# Side-chain changes in a minibinder against a heavy-metal-associated domain

The starting design is an 89-residue minibinder that rests its second helix and fifth strand against a heavy-metal-associated domain-containing protein from Verrucomicrobiota. Nothing was tested at the bench: the structures and all effects on binding are computed.

Target sequence, possibly one domain of the protein: MMIEIEVYAPGLRAESRLLELRGQMDLIPQVRYKVDTHHELVYFELDEPTEVSMKDVMEVFTNIGLQPRLVGQVPEELV

Starting design: STGRESFEIDGRTFYADYTATEEDDGTIIYDVSVTDENSPDTVVATVTVKFVNGVLQNMRMNPSSSDEDGVYDYEEIRRYLIPIFDRLQ

Predicted complex (target, then binder):
Amino acid sequence: MMIEIEVYAPGLRAESRLLELRGQMDLIPQVRYKVDTHHELVYFELDEPTEVSMKDVMEVFTNIGLQPRLVGQVPEELV
Amino acid sequence: STGRESFEIDGRTFYADYTATEEDDGTIIYDVSVTDENSPDTVVATVTVKFVNGVLQNMRMNPSSSDEDGVYDYEEIRRYLIPIFDRLQ
């Protein structure tokens, strides 16, 4: 079972931020992600069951100095 | 309140005409009608956008049933709308 999360992170398109994002995701290699650089969106894919929380996902961005926006509702599995 | 925002996809101009409803608990709901400048009498899609205390909670798009050919890339339109309404906060 796969959980999908979409996050808007204004400022992400900068090259240095994209490198920092990669570094954060290396710390949680069980989470797959895709980046839409043009729209500054990141799509996450989590396999159920997961130890990854919504806080963990949002901290990817706050750790590199961005203010992320969850696009849509928090998945029921992560409430 | 009401307003109009514009955006451009591959040289095509779209308008997002919205009505904003504010609630006492910090919720703001935008009811949005998207139109193509080249077909201004036809609504491309309606969109409902919800913010709570300045944070986006939901964006639901309903494509127009009159778009029989699937001419519009509705996911791309949605992606352009995200920063537009985030900026209005």

On binder helix 2, R78 and D86 form salt bridges with target E6 and R69, respectively. Binder E76, R79 and Y80 gather around target H39, while binder I82, P83 and D86 cover target Y8. On binder strand 5, L56 touches target V71, and Q57 shares a backbone hydrogen bond with target Q73. Below, residues belong to the binder unless marked as the target's.

## V47->I, V55->I and N58->M

With V47->I in strand 4 and V55->I and N58->M in strand 5, the design comes out ahead in the prediction. Positions 47 and 55 make no lasting target contact before or after, and M58 only grazes target G72, where asparagine also grazed target Q73. The contacts do not explain the gain. This design becomes the parent sequence.

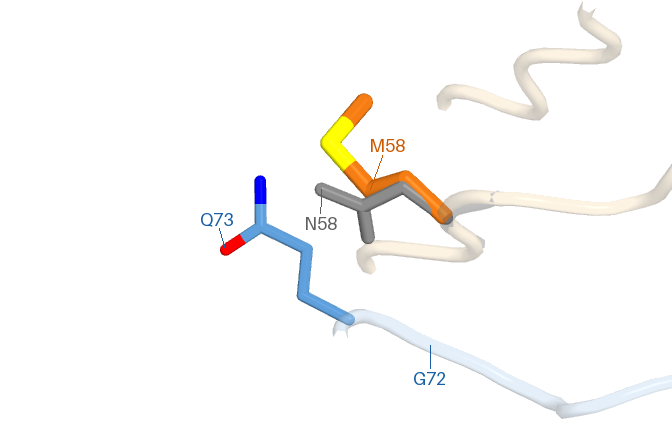
N58->M near target G72 and Q73, with the old side chain gray, the new one orange and target residues blue. Each close-up shows one of several predicted models, with close polar atoms joined by dashes; only those that persist from model to model count as bonds in the text.

## R78->Q, Y80->F and P83->I

The helix changes R78->Q, Y80->F and P83->I come out far behind in the prediction. The binder has no reliable placement. Glutamine lacks the charge that paired with target E6, and phenylalanine lacks the hydroxyl that probably bonded to target H38. Either loss could matter, as could replacing the proline on target Y8.

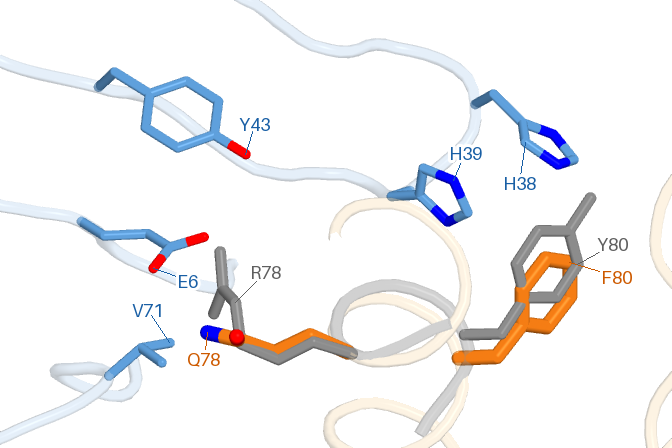
R78->Q and Y80->F, overlaid on the parent's pose, with target E6, H38 and H39.

## Y80->T, P83->V and D86->F

The prediction puts Y80->T, P83->V and D86->F behind the parent sequence. The shorter T80 hydrogen-bonds to target H39 instead of H38, and V83 touches target Y8 and H39. F86 still lies against target Y8 and R69 but cannot form the salt bridge, while I82 leaves target Y8. No single change can be blamed.

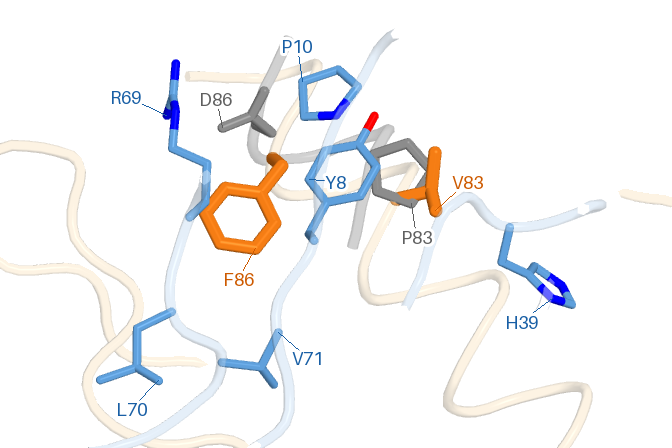
D86->F and P83->V beside target Y8, H39 and R69.

## L56->M, R78->G and D86->E

Together, L56->M, R78->G and D86->E fall far behind in the prediction. No dependable complex emerges. Methionine remains hydrophobic and glutamate acidic, so the likeliest cause is glycine, which removes the bridge to target E6 and tends to destabilize helices.

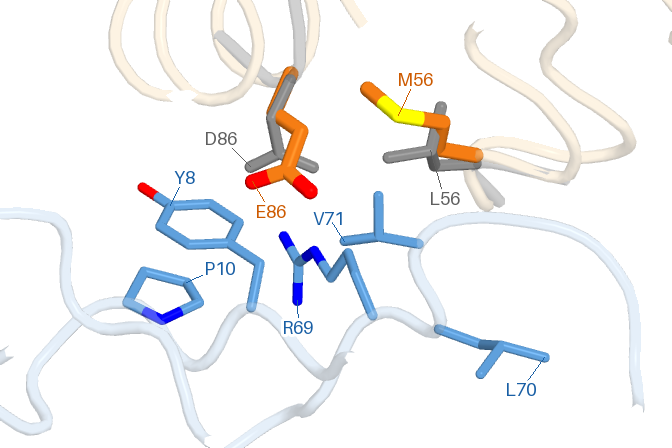
D86->E and L56->M, overlaid on the parent's pose, with target Y8, R69 and V71.

## M59->L, Y80->S and D86->N

The design carrying M59->L, Y80->S and D86->N comes out behind in the prediction. Position 59, in strand 5, stays off the interface. S80 bonds to target H39 rather than H38, and N86 exchanges the salt bridge with target R69 for a hydrogen bond involving backbone. Lost packing of L56 on target V71 and I82 on target Y8 may add to the cost.

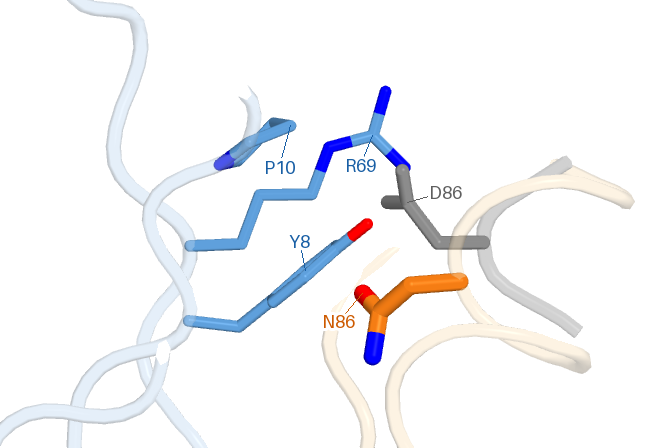
D86->N with target Y8, P10 and R69.

## L56->K, R79->I and Y80->Q

Combining L56->K, R79->I and Y80->Q leaves the design far behind in the prediction. Its position on the target is uncertain. Lysine brings charge where leucine met hydrophobic target V71, isoleucine cannot reproduce arginine's hydrogen bond to target Y43, and glutamine removes the ring against target H39.

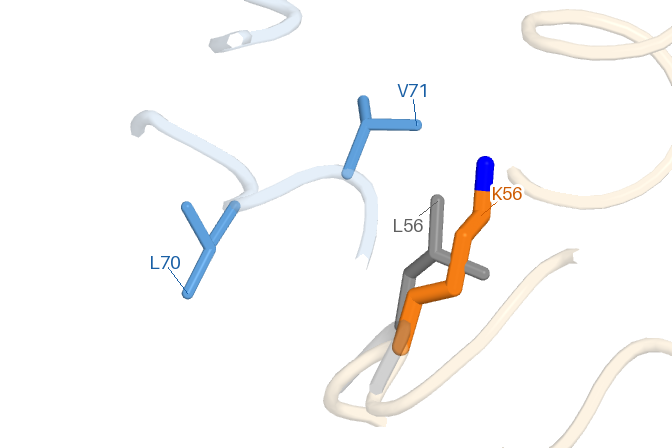
L56->K, overlaid on the parent's pose, near target L70 and V71.

## R79->N, Y80->R and P83->V

R79->N, Y80->R and P83->V come out far behind in the prediction, with no trustworthy placement. Asparagine is probably too short to span target H39, L41 and Y43 as R79 does, and an arginine one position along the helix does not rescue this design.

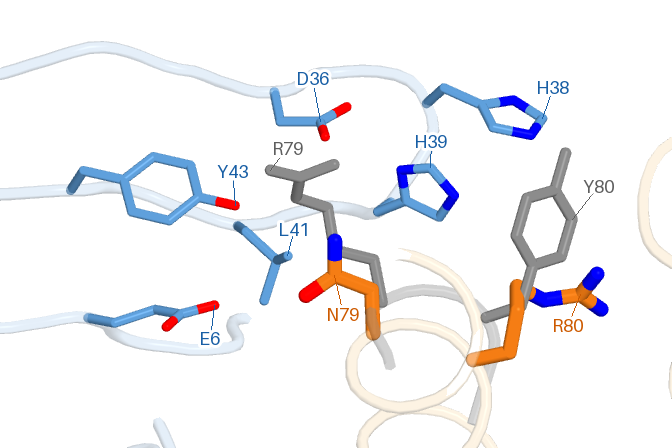
R79->N and Y80->R with target H38, H39, L41 and Y43.

## A45->Y, T46->I and D86->F

With A45->Y, T46->I and D86->F, the design comes out far ahead in the prediction. F86 gives up the salt bridge but lies against target Y8, R69 and now V71, whose ring and aliphatic carbons suit an aromatic partner. Strand 5 also engages differently: I55 meets target L70, L56 pairs with that residue's backbone, and the adjoining loop residue G54 bonds to target R69. Lost are L56's packing on target V71 and the bonds from Q57 to target Q73 and E76 to target H39.

Positions 45 and 46, in strand 4, make no stable target contact before or after, but may influence the binder's sheet. Since D86->F also appeared in a design that fell behind, the credit belongs to the combination. All three changes join the parent sequence.

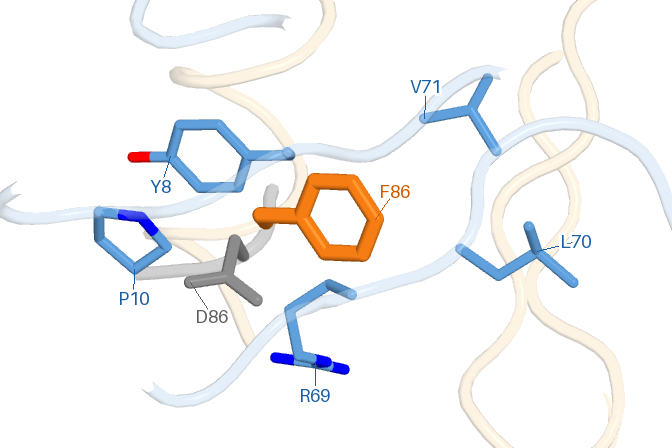
D86->F with target Y8, R69 and V71.

## L56->D, Y80->L and P83->E

Against the new parent sequence, L56->D, Y80->L and P83->E come out far behind in the prediction. Aspartate, a poor strand former, loses the backbone bonds to target L70 and G72. L80 no longer holds target H38 and H39, and E83 keeps target Y8 but not H39. Both strand and helix thus lose contact.

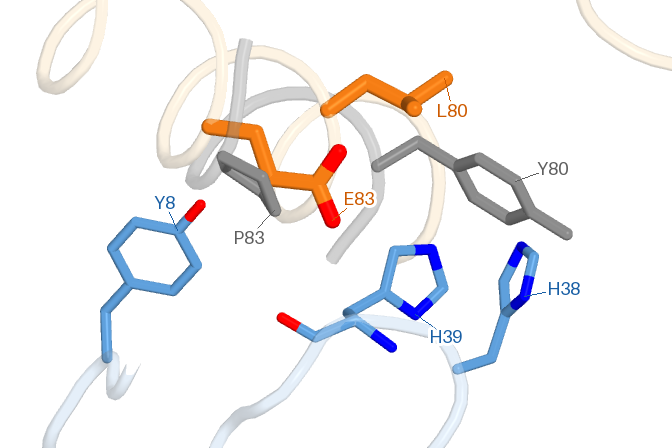
P83->E and Y80->L beside target Y8, H38 and H39.

## G54->N, I55->V and R78->I

The prediction places G54->N, I55->V and R78->I far behind, without a convincing complex. Isoleucine cannot pair with the charge of target E6. Asparagine may also restrict the loop beside target R69, and valine offers less surface to target L70.

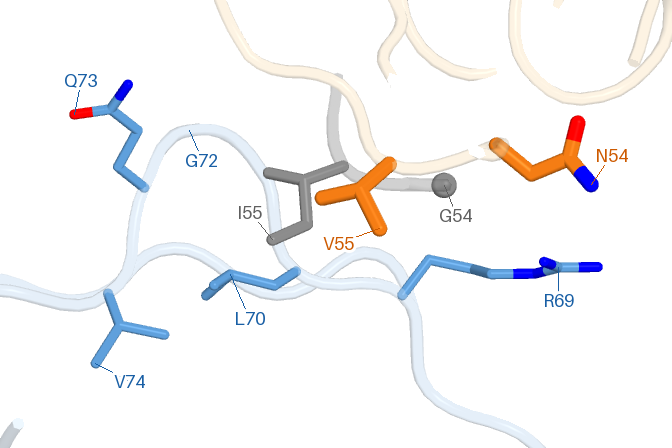
I55->V and G54->N near target R69 and L70.

## I55->K, L56->F and Y80->G

A design with I55->K, L56->F and Y80->G ends up far behind in the prediction. K55 leaves target L70, and F56 leans on target V71 and G72 in place of the backbone pairing. Lacking a side chain, G80 merely brushes target H39. The new packing apparently cannot offset these losses.

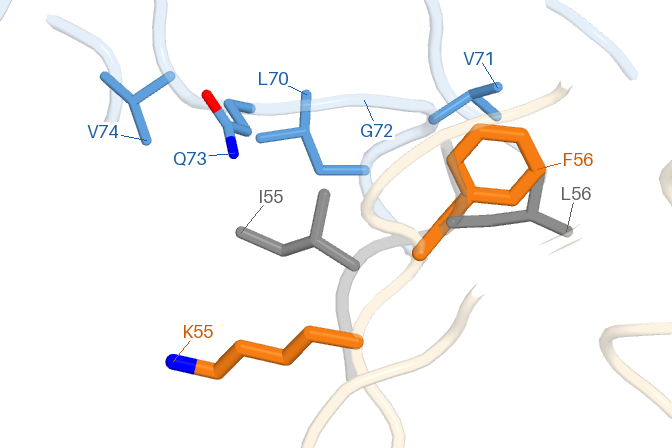
L56->F and I55->K with target L70, V71 and G72.

## I55->K, R78->V and I82->F

I55->K, R78->V and I82->F put the design far behind in the prediction, and its docking is unresolved. Valine cannot bridge to target E6, and lysine is a poor match for target L70. Phenylalanine may also crowd the space I82 fills against target L41 and V71.

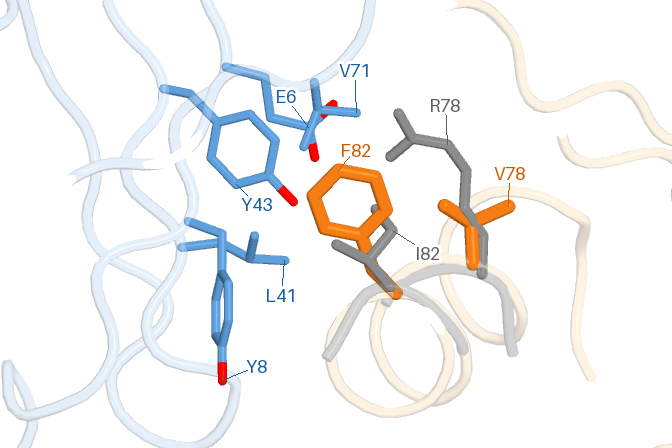
I82->F and R78->V, overlaid on the parent's pose, with target E6, L41 and V71.

## L56->M, Q57->Y and F86->L

The combination of L56->M, Q57->Y and F86->L comes out far behind in the prediction. Y57 trades a hydrogen bond to target G72 for packing that extends to target Q73, P75 and L78. However, M56 and I55 lose target L70, and L86 does not reach target V71. Contact farther along the target's tail seems a poor substitute.

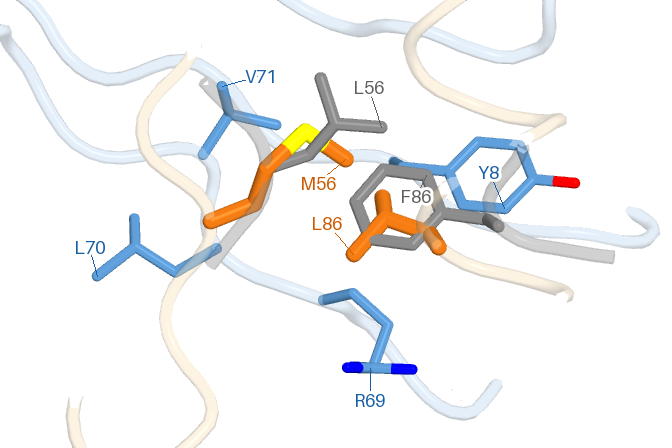
F86->L and L56->M beside target Y8, R69, L70 and V71.

## G54->P, I82->V and F86->R

With G54->P, I82->V and F86->R, the design lands far behind in the prediction and cannot be placed reliably. Proline stiffens the loop and lacks a backbone NH, valine offers less bulk to target L41 and V71, and arginine may repel target R69.

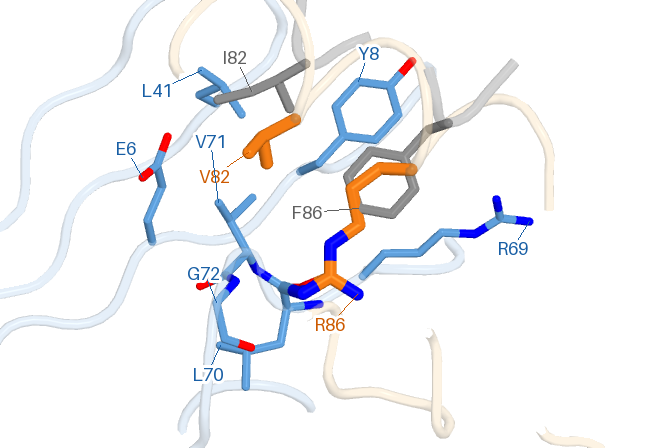
F86->R and I82->V with target Y8, L41, R69 and V71.

## L56->M, Y80->T and P83->Y

In the prediction, L56->M, Y80->T and P83->Y come out far behind. M56 retains the backbone pairing, and Y83 keeps proline's partners while adding a hydrogen bond to target R13. T80 replaces ring packing on target H38 and H39 with a bond to the latter, and Q57 loses its bond to target G72. These losses only partly explain so large a drop.

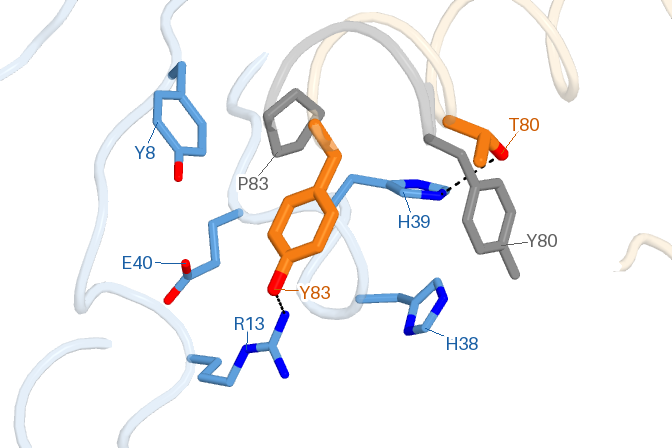
P83->Y and Y80->T near target Y8, R13, H38 and H39.

## L56->Y, R78->S and R79->V

L56->Y, R78->S and R79->V fall far behind in the prediction, with no well-defined complex. In the parent sequence, R78 bridges to target E6 and R79 to target D36. Leaving both acids without these partners plausibly matters more than the bulkier side chain at 56.

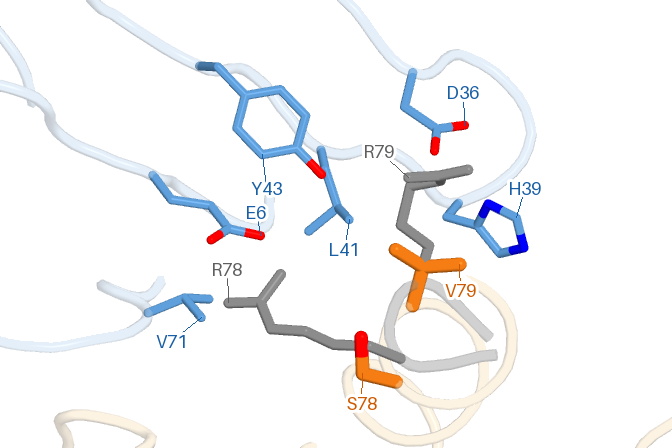
R79->V and R78->S with target E6, D36, H39 and L41.

## The resulting design and what the target favors

The best design carries A45->Y, T46->I, V47->I, V55->I, N58->M and D86->F. It comes out far ahead of the start in the prediction, with a confidently modelled interface.

Final sequence: STGRESFEIDGRTFYADYTATEEDDGTIIYDVSVTDENSPDTVVYIITVKFVNGILQMMRMNPSSSDEDGVYDYEEIRRYLIPIFFRLQ

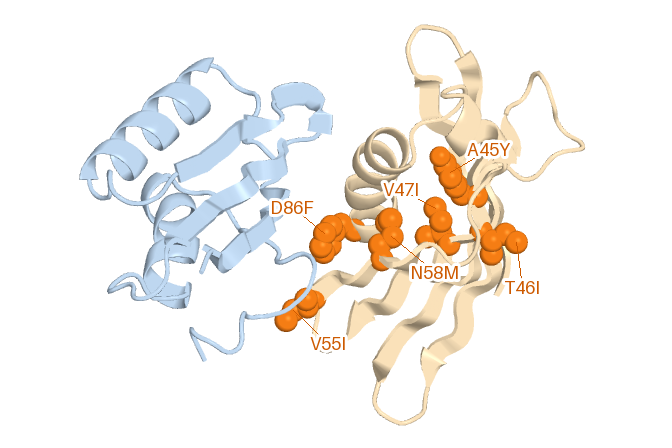
The whole final complex, with the target pale blue, the binder pale orange and side chains that differ from the start as orange spheres.

The predictions favor a binder that combines a helix face with a paired strand, although changes always came in threes, so individual preferences are inferences. On the helix, they favor arginines at 78 and 79 for target E6 and D36, tyrosine at 80 for target H38 and H39, and isoleucine at 82 for target L41 and V71. Compact P83 and aromatic F86 cover target Y8, with F86 also reaching target R69 and V71. Along the strand and its loop, they favor flexible G54, hydrophobic I55, and L56 and Q57 positioned to hydrogen-bond with the target backbone from L70 to G72.

The predictions argue most consistently against replacing either arginine, since every design that does so lacks a reliable placement. They also disfavor designs that remove the ring at 80, resize 82, put charge at 55 or 56, or give up the strand's hold on target L70.